Scientist: The target is a SpoVT-AbrB domain-containing protein from the DPANN group.

Target sequence: MIKMNEMTCVVCGKKAKKAKLRFQGYSVDGWKCPCGEEYFEPGQAQRILVLNKLRQQETTAKLGKVRSNLILRIPTDIADALGLKEGERVKLRVHDKNLCVSGA

Starting nanobody: QVQLQESGGGLVQAGGSLRLSCAASGSGVSILAMGWYRQAPGKLRELVAAINRGGGTNYADSVKGRFTISRDNAKNTVYLQMNSLKAEDTAVYYCNAHVRFGAFAFVYWGQGTQVTVSS

Co-folded model of the target and the binder:
Amino acid sequence: MIKMNEMTCVVCGKKAKKAKLRFQGYSVDGWKCPCGEEYFEPGQAQRILVLNKLRQQETTAKLGKVRSNLILRIPTDIADALGLKEGERVKLRVHDKNLCVSGA
Amino acid sequence: QVQLQESGGGLVQAGGSLRLSCAASGSGVSILAMGWYRQAPGKLRELVAAINRGGGTNYADSVKGRFTISRDNAKNTVYLQMNSLKAEDTAVYYCNAHVRFGAFAFVYWGQGTQVTVSS
Repeated sequence: MIKMNEMTCVVCGKKAKKAKLRFQGYSVDGWKCPCGEEYFEPGQAQRILVLNKLRQQETTAKLGKVRSNLILRIPTDIADALGLKEGERVKLRVHDKNLCVSGA
Repeated sequence: QVQLQESGGGLVQAGGSLRLSCAASGSGVSILAMGWYRQAPGKLRELVAAINRGGGTNYADSVKGRFTISRDNAKNTVYLQMNSLKAEDTAVYYCNAHVRFGAFAFVYWGQGTQVTVSS
């Protein structure tokens, strides 16, 4: 984590300040200059690009069953992109006919 | 992705000189600017020098006349010539690069190189 409040803008020379920026529909850390220039933190931006690529794809998975419960095996690439780990608690929400799974 | 590699740091006597190098690597890069920041223990990271694509430079007041930033566009490398070094110049020096990919700009940082100025 870089410890500074201001960064010099390479376009205008003014001080850009740390800010939460919008990058492809998500909030990411970065720097905003009064002149309008924005500089994104590349690690967070890279994660967003991977997530958006996964959103453009449809991944299918076969439901399993253990006793009376259905089991969804989450593909490893999706679990990694969402930061889901074994043993982690998740929130389940039903919206229309969709099941949404999010981290606690 | 862009990687930055600093080199040239070390121990030097007060009044001496060092030359830092920072090479940027990565496919499809459009480098807008490169620069050097430094961080001494217990202090915030601060600008030392920067150079943009057009050759415009920016220096911290504390290093003007002593430090010179230059670039080699063919190698995507920036250099910091540090002359008349003082104890107060002791710090970790970090290279950064402002990079454009498509419509977006990003800031990358190197891992830093230690400069220690002894009396």

Colleague: The structures and outcomes here are all computed predictions, with no binding measurements behind them.

Scientist: Numbering sequentially along each chain, what does Ala103Asn do in the nanobody's CDR3?

Colleague: Predicted affinity is essentially unchanged. Neither side chain makes lasting contact with the target, so the starting design remains our template.

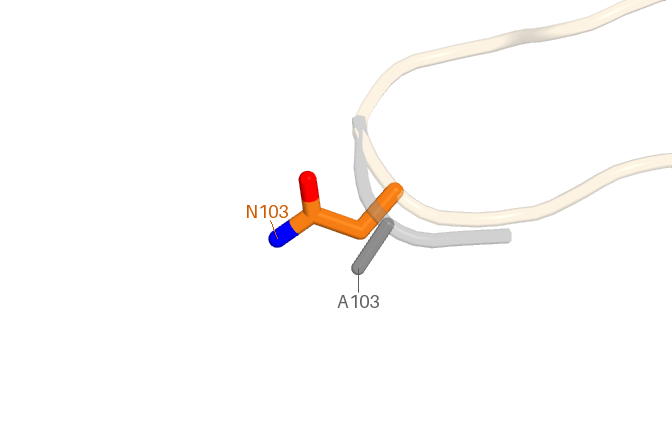
Ala103Asn, with no target residue near enough to draw; close-ups show old side chains in gray, new ones in orange and target residues in blue. The close-ups each come from a single predicted structure, whose polar contacts are dashed; the text goes by what most predictions agree on, which may be fewer bonds.

Scientist: What about Val107Ala, in the same loop?

Colleague: That mutant is predicted to bind worse. Valine rests against the target's Met7 and Tyr39. Alanine keeps Met7 and the backbone hydrogen bond to target Phe40, but trades Tyr39 for Trp31, and the binder's Tyr37 and Trp109 shift partners. The smaller side chain may fill this spot less well.

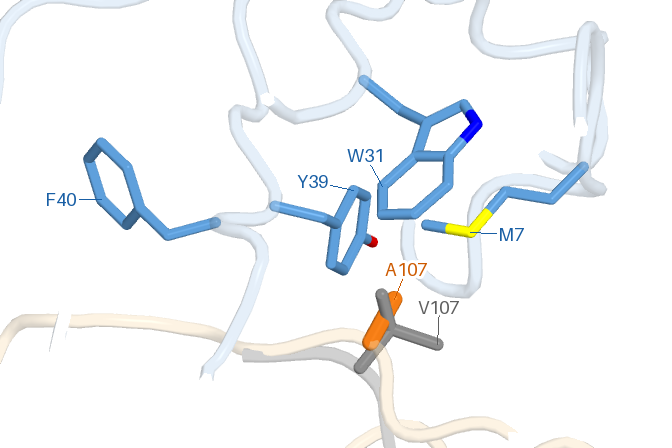
Val107Ala with target Met7, Trp31, Tyr39 and Phe40.

Scientist: And Phe104Ile?

Colleague: Predicted affinity falls sharply. Phenylalanine lies against the target's Phe23 and Phe40, while the isoleucine mutant cannot be placed reliably. A branched aliphatic side chain is probably a poor substitute for a flat ring here.

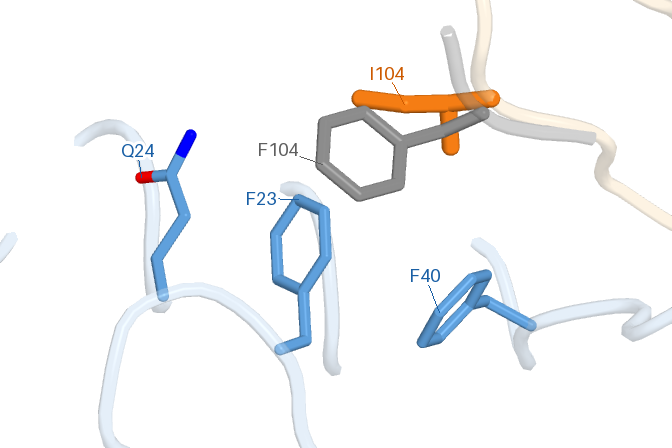
Phe104Ile with target Phe23, Gln24 and Phe40.

Scientist: How does Ala105Leu fare next door?

Colleague: The calculation disfavors it. Alanine touches target Tyr39 and hydrogen-bonds to target Phe40, backbone to backbone. Leucine gives no trustworthy arrangement, so I can only suspect that its bulk disturbs that close pairing.

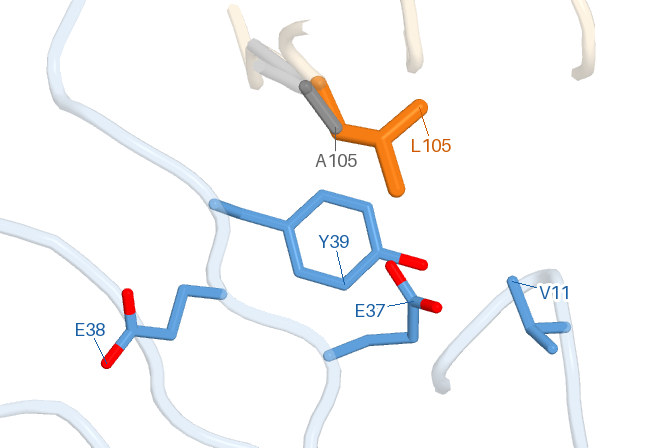
Ala105Leu with target Val11, Glu37, Glu38 and Tyr39.

Scientist: What happens with Phe104Tyr?

Colleague: Predicted affinity rises, and this mutant becomes the template. Tyrosine keeps the aromatic contacts with target Phe23 and Phe40, while the binder's Trp109 loses touch with target Ile2. The hydroxyl offers a polar edge, but these contacts don't explain the gain.

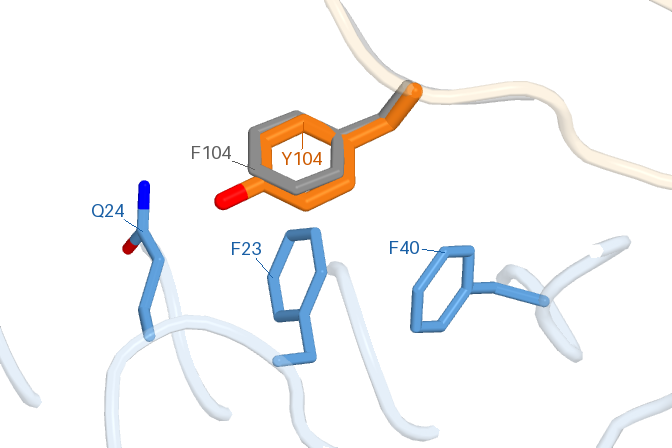
Phe104Tyr with target Phe23, Gln24 and Phe40.

Scientist: With Tyr104 in place, what does Val107Ala do?

Colleague: It is computed to be unfavorable. Alanine again exchanges the target's Tyr39 for Trp31 while holding Met7 and the backbone bond to Phe40. The binder's Trp109 now reaches target Met7, apparently without making up the loss.

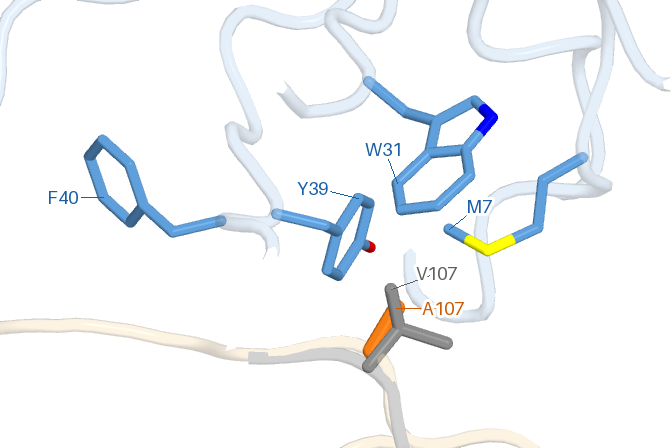
Val107Ala with target Met7, Trp31, Tyr39 and Phe40.

Scientist: And Ala105Asp?

Colleague: Predicted affinity falls. Aspartate retains alanine's contacts with target Tyr39 and Phe40, but brings a negative charge close to target Glu37. The binder's Arg100 loses its salt bridge to that glutamate, and its Leu44 leaves target Lys3. Repulsion is a likely contributor, although leucine's result suggests size matters too.

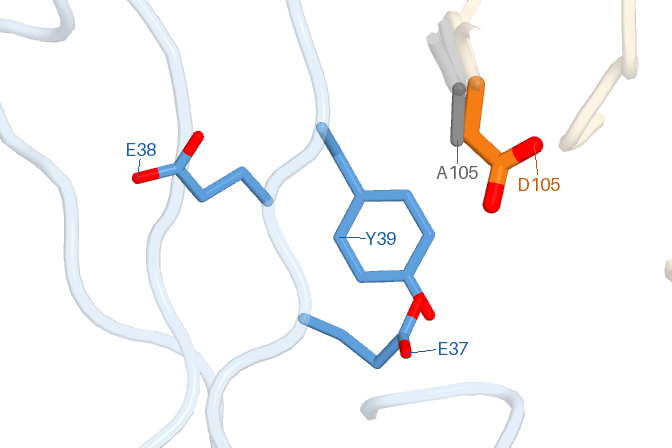
Ala105Asp with target Glu37, Glu38 and Tyr39.

Scientist: What comes of Arg100His, also in CDR3?

Colleague: The mutant is predicted to bind far worse. Arginine supplies the salt bridge to target Glu37, and with histidine the model finds no dependable binding position. Being shorter and mostly uncharged at neutral pH, histidine presumably cannot replace that link.

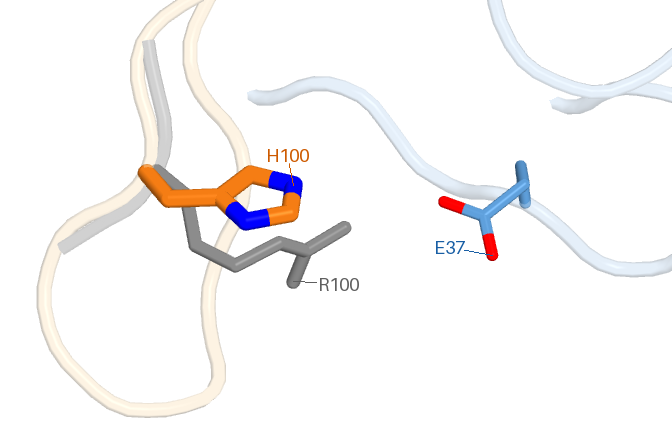
Arg100His with target Glu37.

Scientist: Over in CDR1, how about Ala33Gly?

Colleague: The calculation favors it, so Gly33 joins Tyr104 in the template. Alanine presses on target Val10, which glycine only grazes. The binder's Asn52 now meets Val10 and hydrogen-bonds to its backbone, and Trp109 regains target Ile2. Removing the methyl may let Val10 settle closer to CDR2.

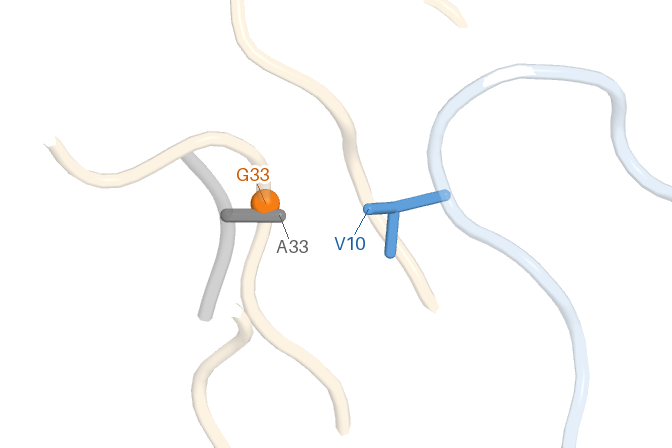
Ala33Gly with target Val10.

Scientist: What does Val107Ala do on this template?

Colleague: Here predicted affinity hardly moves, and valine stays. Alanine loses target Tyr39 but keeps Met7 and the Phe40 backbone bond. The binder's His98 picks up target Cys9 and Trp109 picks up target Met7, while Asn52 loses its hydrogen bond to target Val10. These shifts may cancel, so valine's advantage seems to depend on its surroundings.

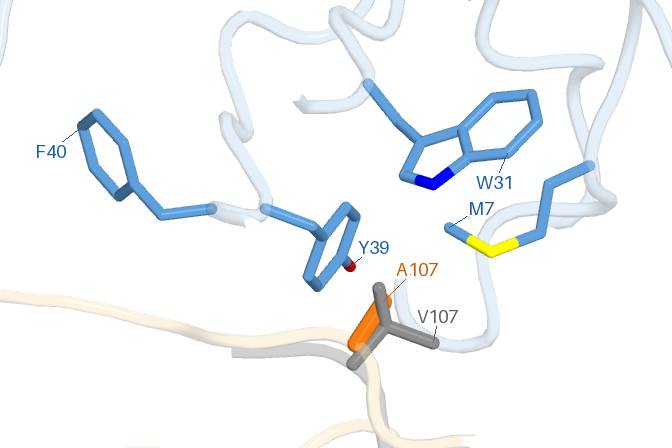
Val107Ala with target Met7, Trp31, Tyr39 and Phe40.

Scientist: And Phe106Leu, in CDR3?

Colleague: It is predicted to bind worse. Phenylalanine spans the target's Phe40 and the helical Pro42 and Ala45, whereas leucine falls short of Ala45. The binder's Asn58, Phe101 and Tyr104 gain contacts with target Thr8, Leu49 and Gln24 respectively, but these apparently don't compensate for the missing ring.

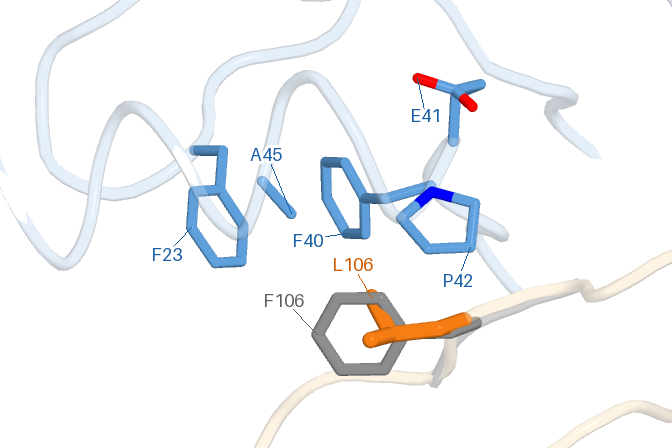
Phe106Leu with target Phe23, Phe40, Glu41, Pro42 and Ala45.

Scientist: What is the effect of Gly33Glu?

Colleague: The swap is computed to be strongly unfavorable. Glycine just brushes target Val10, and glutamate leaves the complex without a reliable arrangement. Since even alanine ranks below glycine, there is probably little room here, least of all for a charge beside a hydrophobic valine.

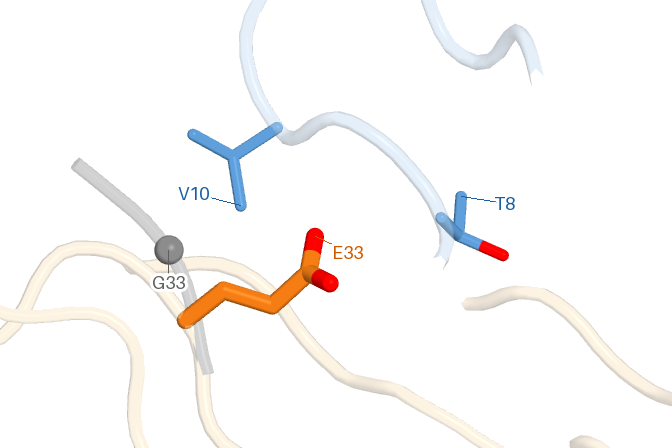
Gly33Glu with target Thr8 and Val10.

Scientist: How about Tyr104Leu?

Colleague: Predicted affinity drops. Leucine touches the same target residues, Phe23 and Phe40, so the contacts alone give no reason. With isoleucine also ranking below an aromatic residue, I infer that these rings prefer another ring to a merely hydrophobic partner.

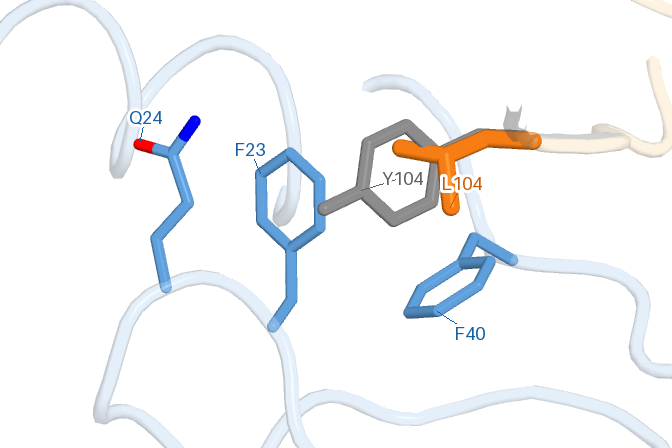
Tyr104Leu with target Phe23, Gln24 and Phe40.

Scientist: And His98Gln, near the start of CDR3?

Colleague: That mutant is predicted to bind better and becomes the template. Glutamine keeps histidine's packing against the target's Met7, Val10 and Tyr39, and adds hydrogen bonds to Tyr39 and to the backbone of Thr8 and Val10. Its flexible amide can both donate and accept, which likely suits these polar groups. The binder's Val107 also gains target Trp31.

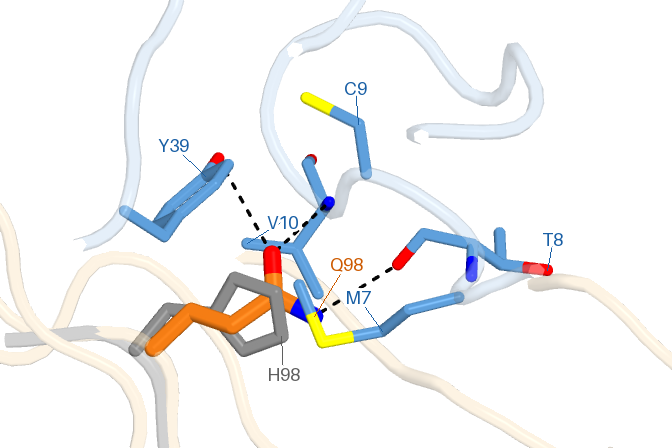
His98Gln with target Met7, Thr8, Cys9, Val10 and Tyr39.

Scientist: In CDR2, what does Arg53Asn do?

Colleague: The calculation shows no real preference, so arginine stays. Neither residue engages the target steadily. The binder's Leu44 gains a contact with target Met4, to no evident benefit.

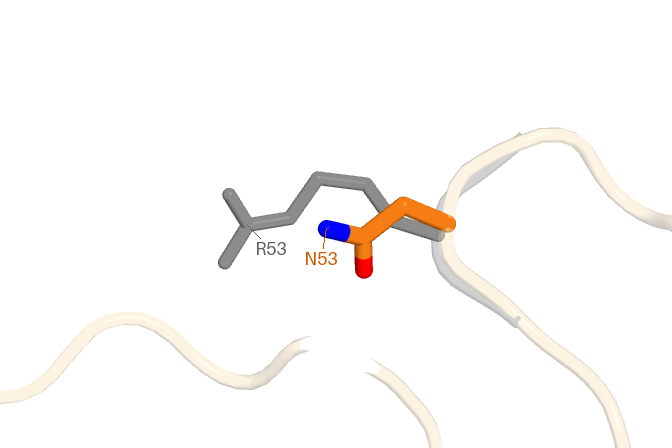
Arg53Asn, with no target residue near enough to draw.

Scientist: And Gly56Arg, in that same loop?

Colleague: Predicted affinity stays about level, and the template is unchanged. Glycine has no persistent contact, whereas arginine hydrogen-bonds to the backbone of target Val11. That bond may gain little over bonding to water.

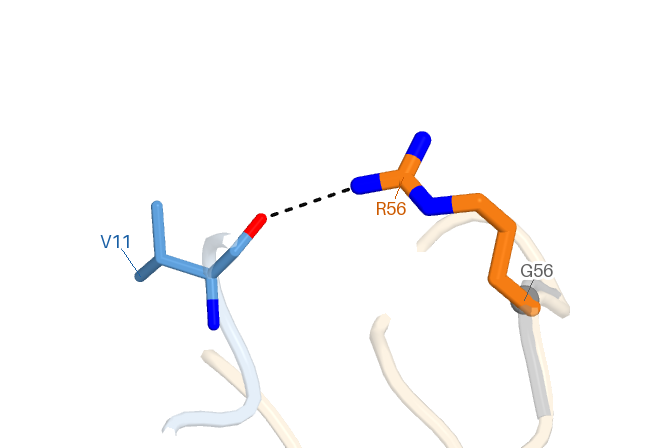
Gly56Arg with target Val11.

Scientist: What about Gln98Pro?

Colleague: It is heavily disfavored by the calculation. Proline still touches the target's Met7, Val10 and Tyr39, but makes none of glutamine's hydrogen bonds. The binder's Asn52 also lets go of target Val10, and Arg45 loses its backbone bond to target Lys3, despite new contacts from Leu32 to target Val10 and Phe106 to target Phe23. Histidine lacks glutamine's bonds too, so proline's rigid backbone may do additional harm.

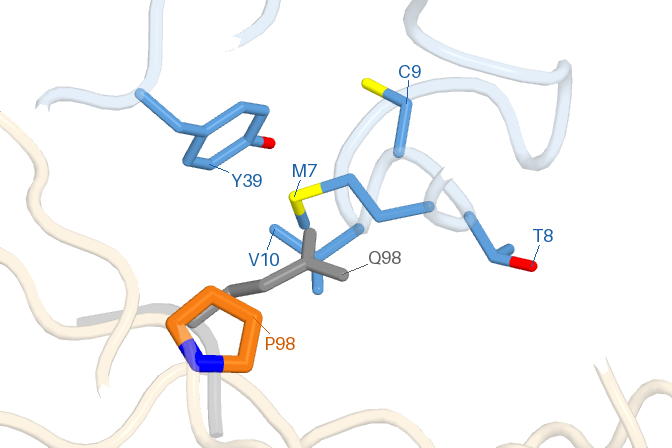
Gln98Pro with target Met7, Thr8, Cys9, Val10 and Tyr39.

Scientist: Which design comes out best overall?

Colleague: The template carrying Ala33Gly, His98Gln and Phe104Tyr. It is predicted to bind far better than the starting nanobody, with moderate confidence in the modelled interface.

Final sequence: QVQLQESGGGLVQAGGSLRLSCAASGSGVSILGMGWYRQAPGKLRELVAAINRGGGTNYADSVKGRFTISRDNAKNTVYLQMNSLKAEDTAVYYCNAQVRFGAYAFVYWGQGTQVTVSS

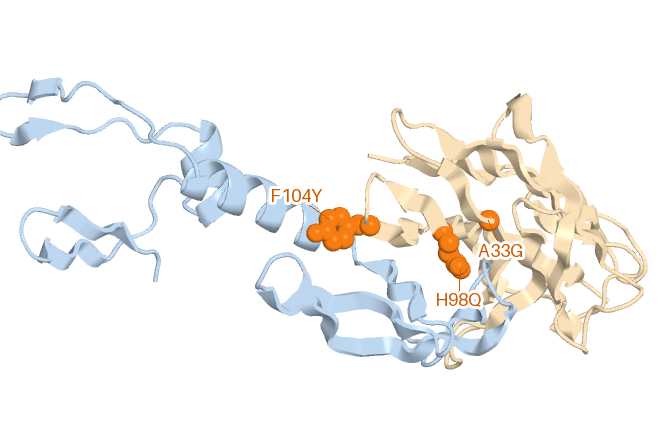
The final complex, with the target in pale blue, the binder in pale orange and the side chains that differ from the start as orange spheres.

Scientist: So what does this target want from a binder?

Colleague: The predictions favor a CDR3 that pairs with the backbone of target Phe40 through binder positions 105 and 107. Alanine suits 105, and valine is the safer choice at 107. Aromatic rings suit 104 and 106, covering the target's Phe23, Phe40, Pro42 and Ala45; in the final model, Tyr104 also hydrogen-bonds to target Gln24. Arginine at 100 complements target Glu37, glutamine at 98 bonds to the target's Thr8, Val10 and Tyr39, and glycine at 33 seems to leave room for Val10.

The binder's framework residues Tyr37, Arg45 and Trp109 hold the target's N-terminal stretch, though no swap tests them, while the swaps at 53, 56 and 103 matter little. The predictions argue against bulk or negative charge at 33 and 105, aliphatic replacements at 104 and 106, histidine at 100 and proline at 98.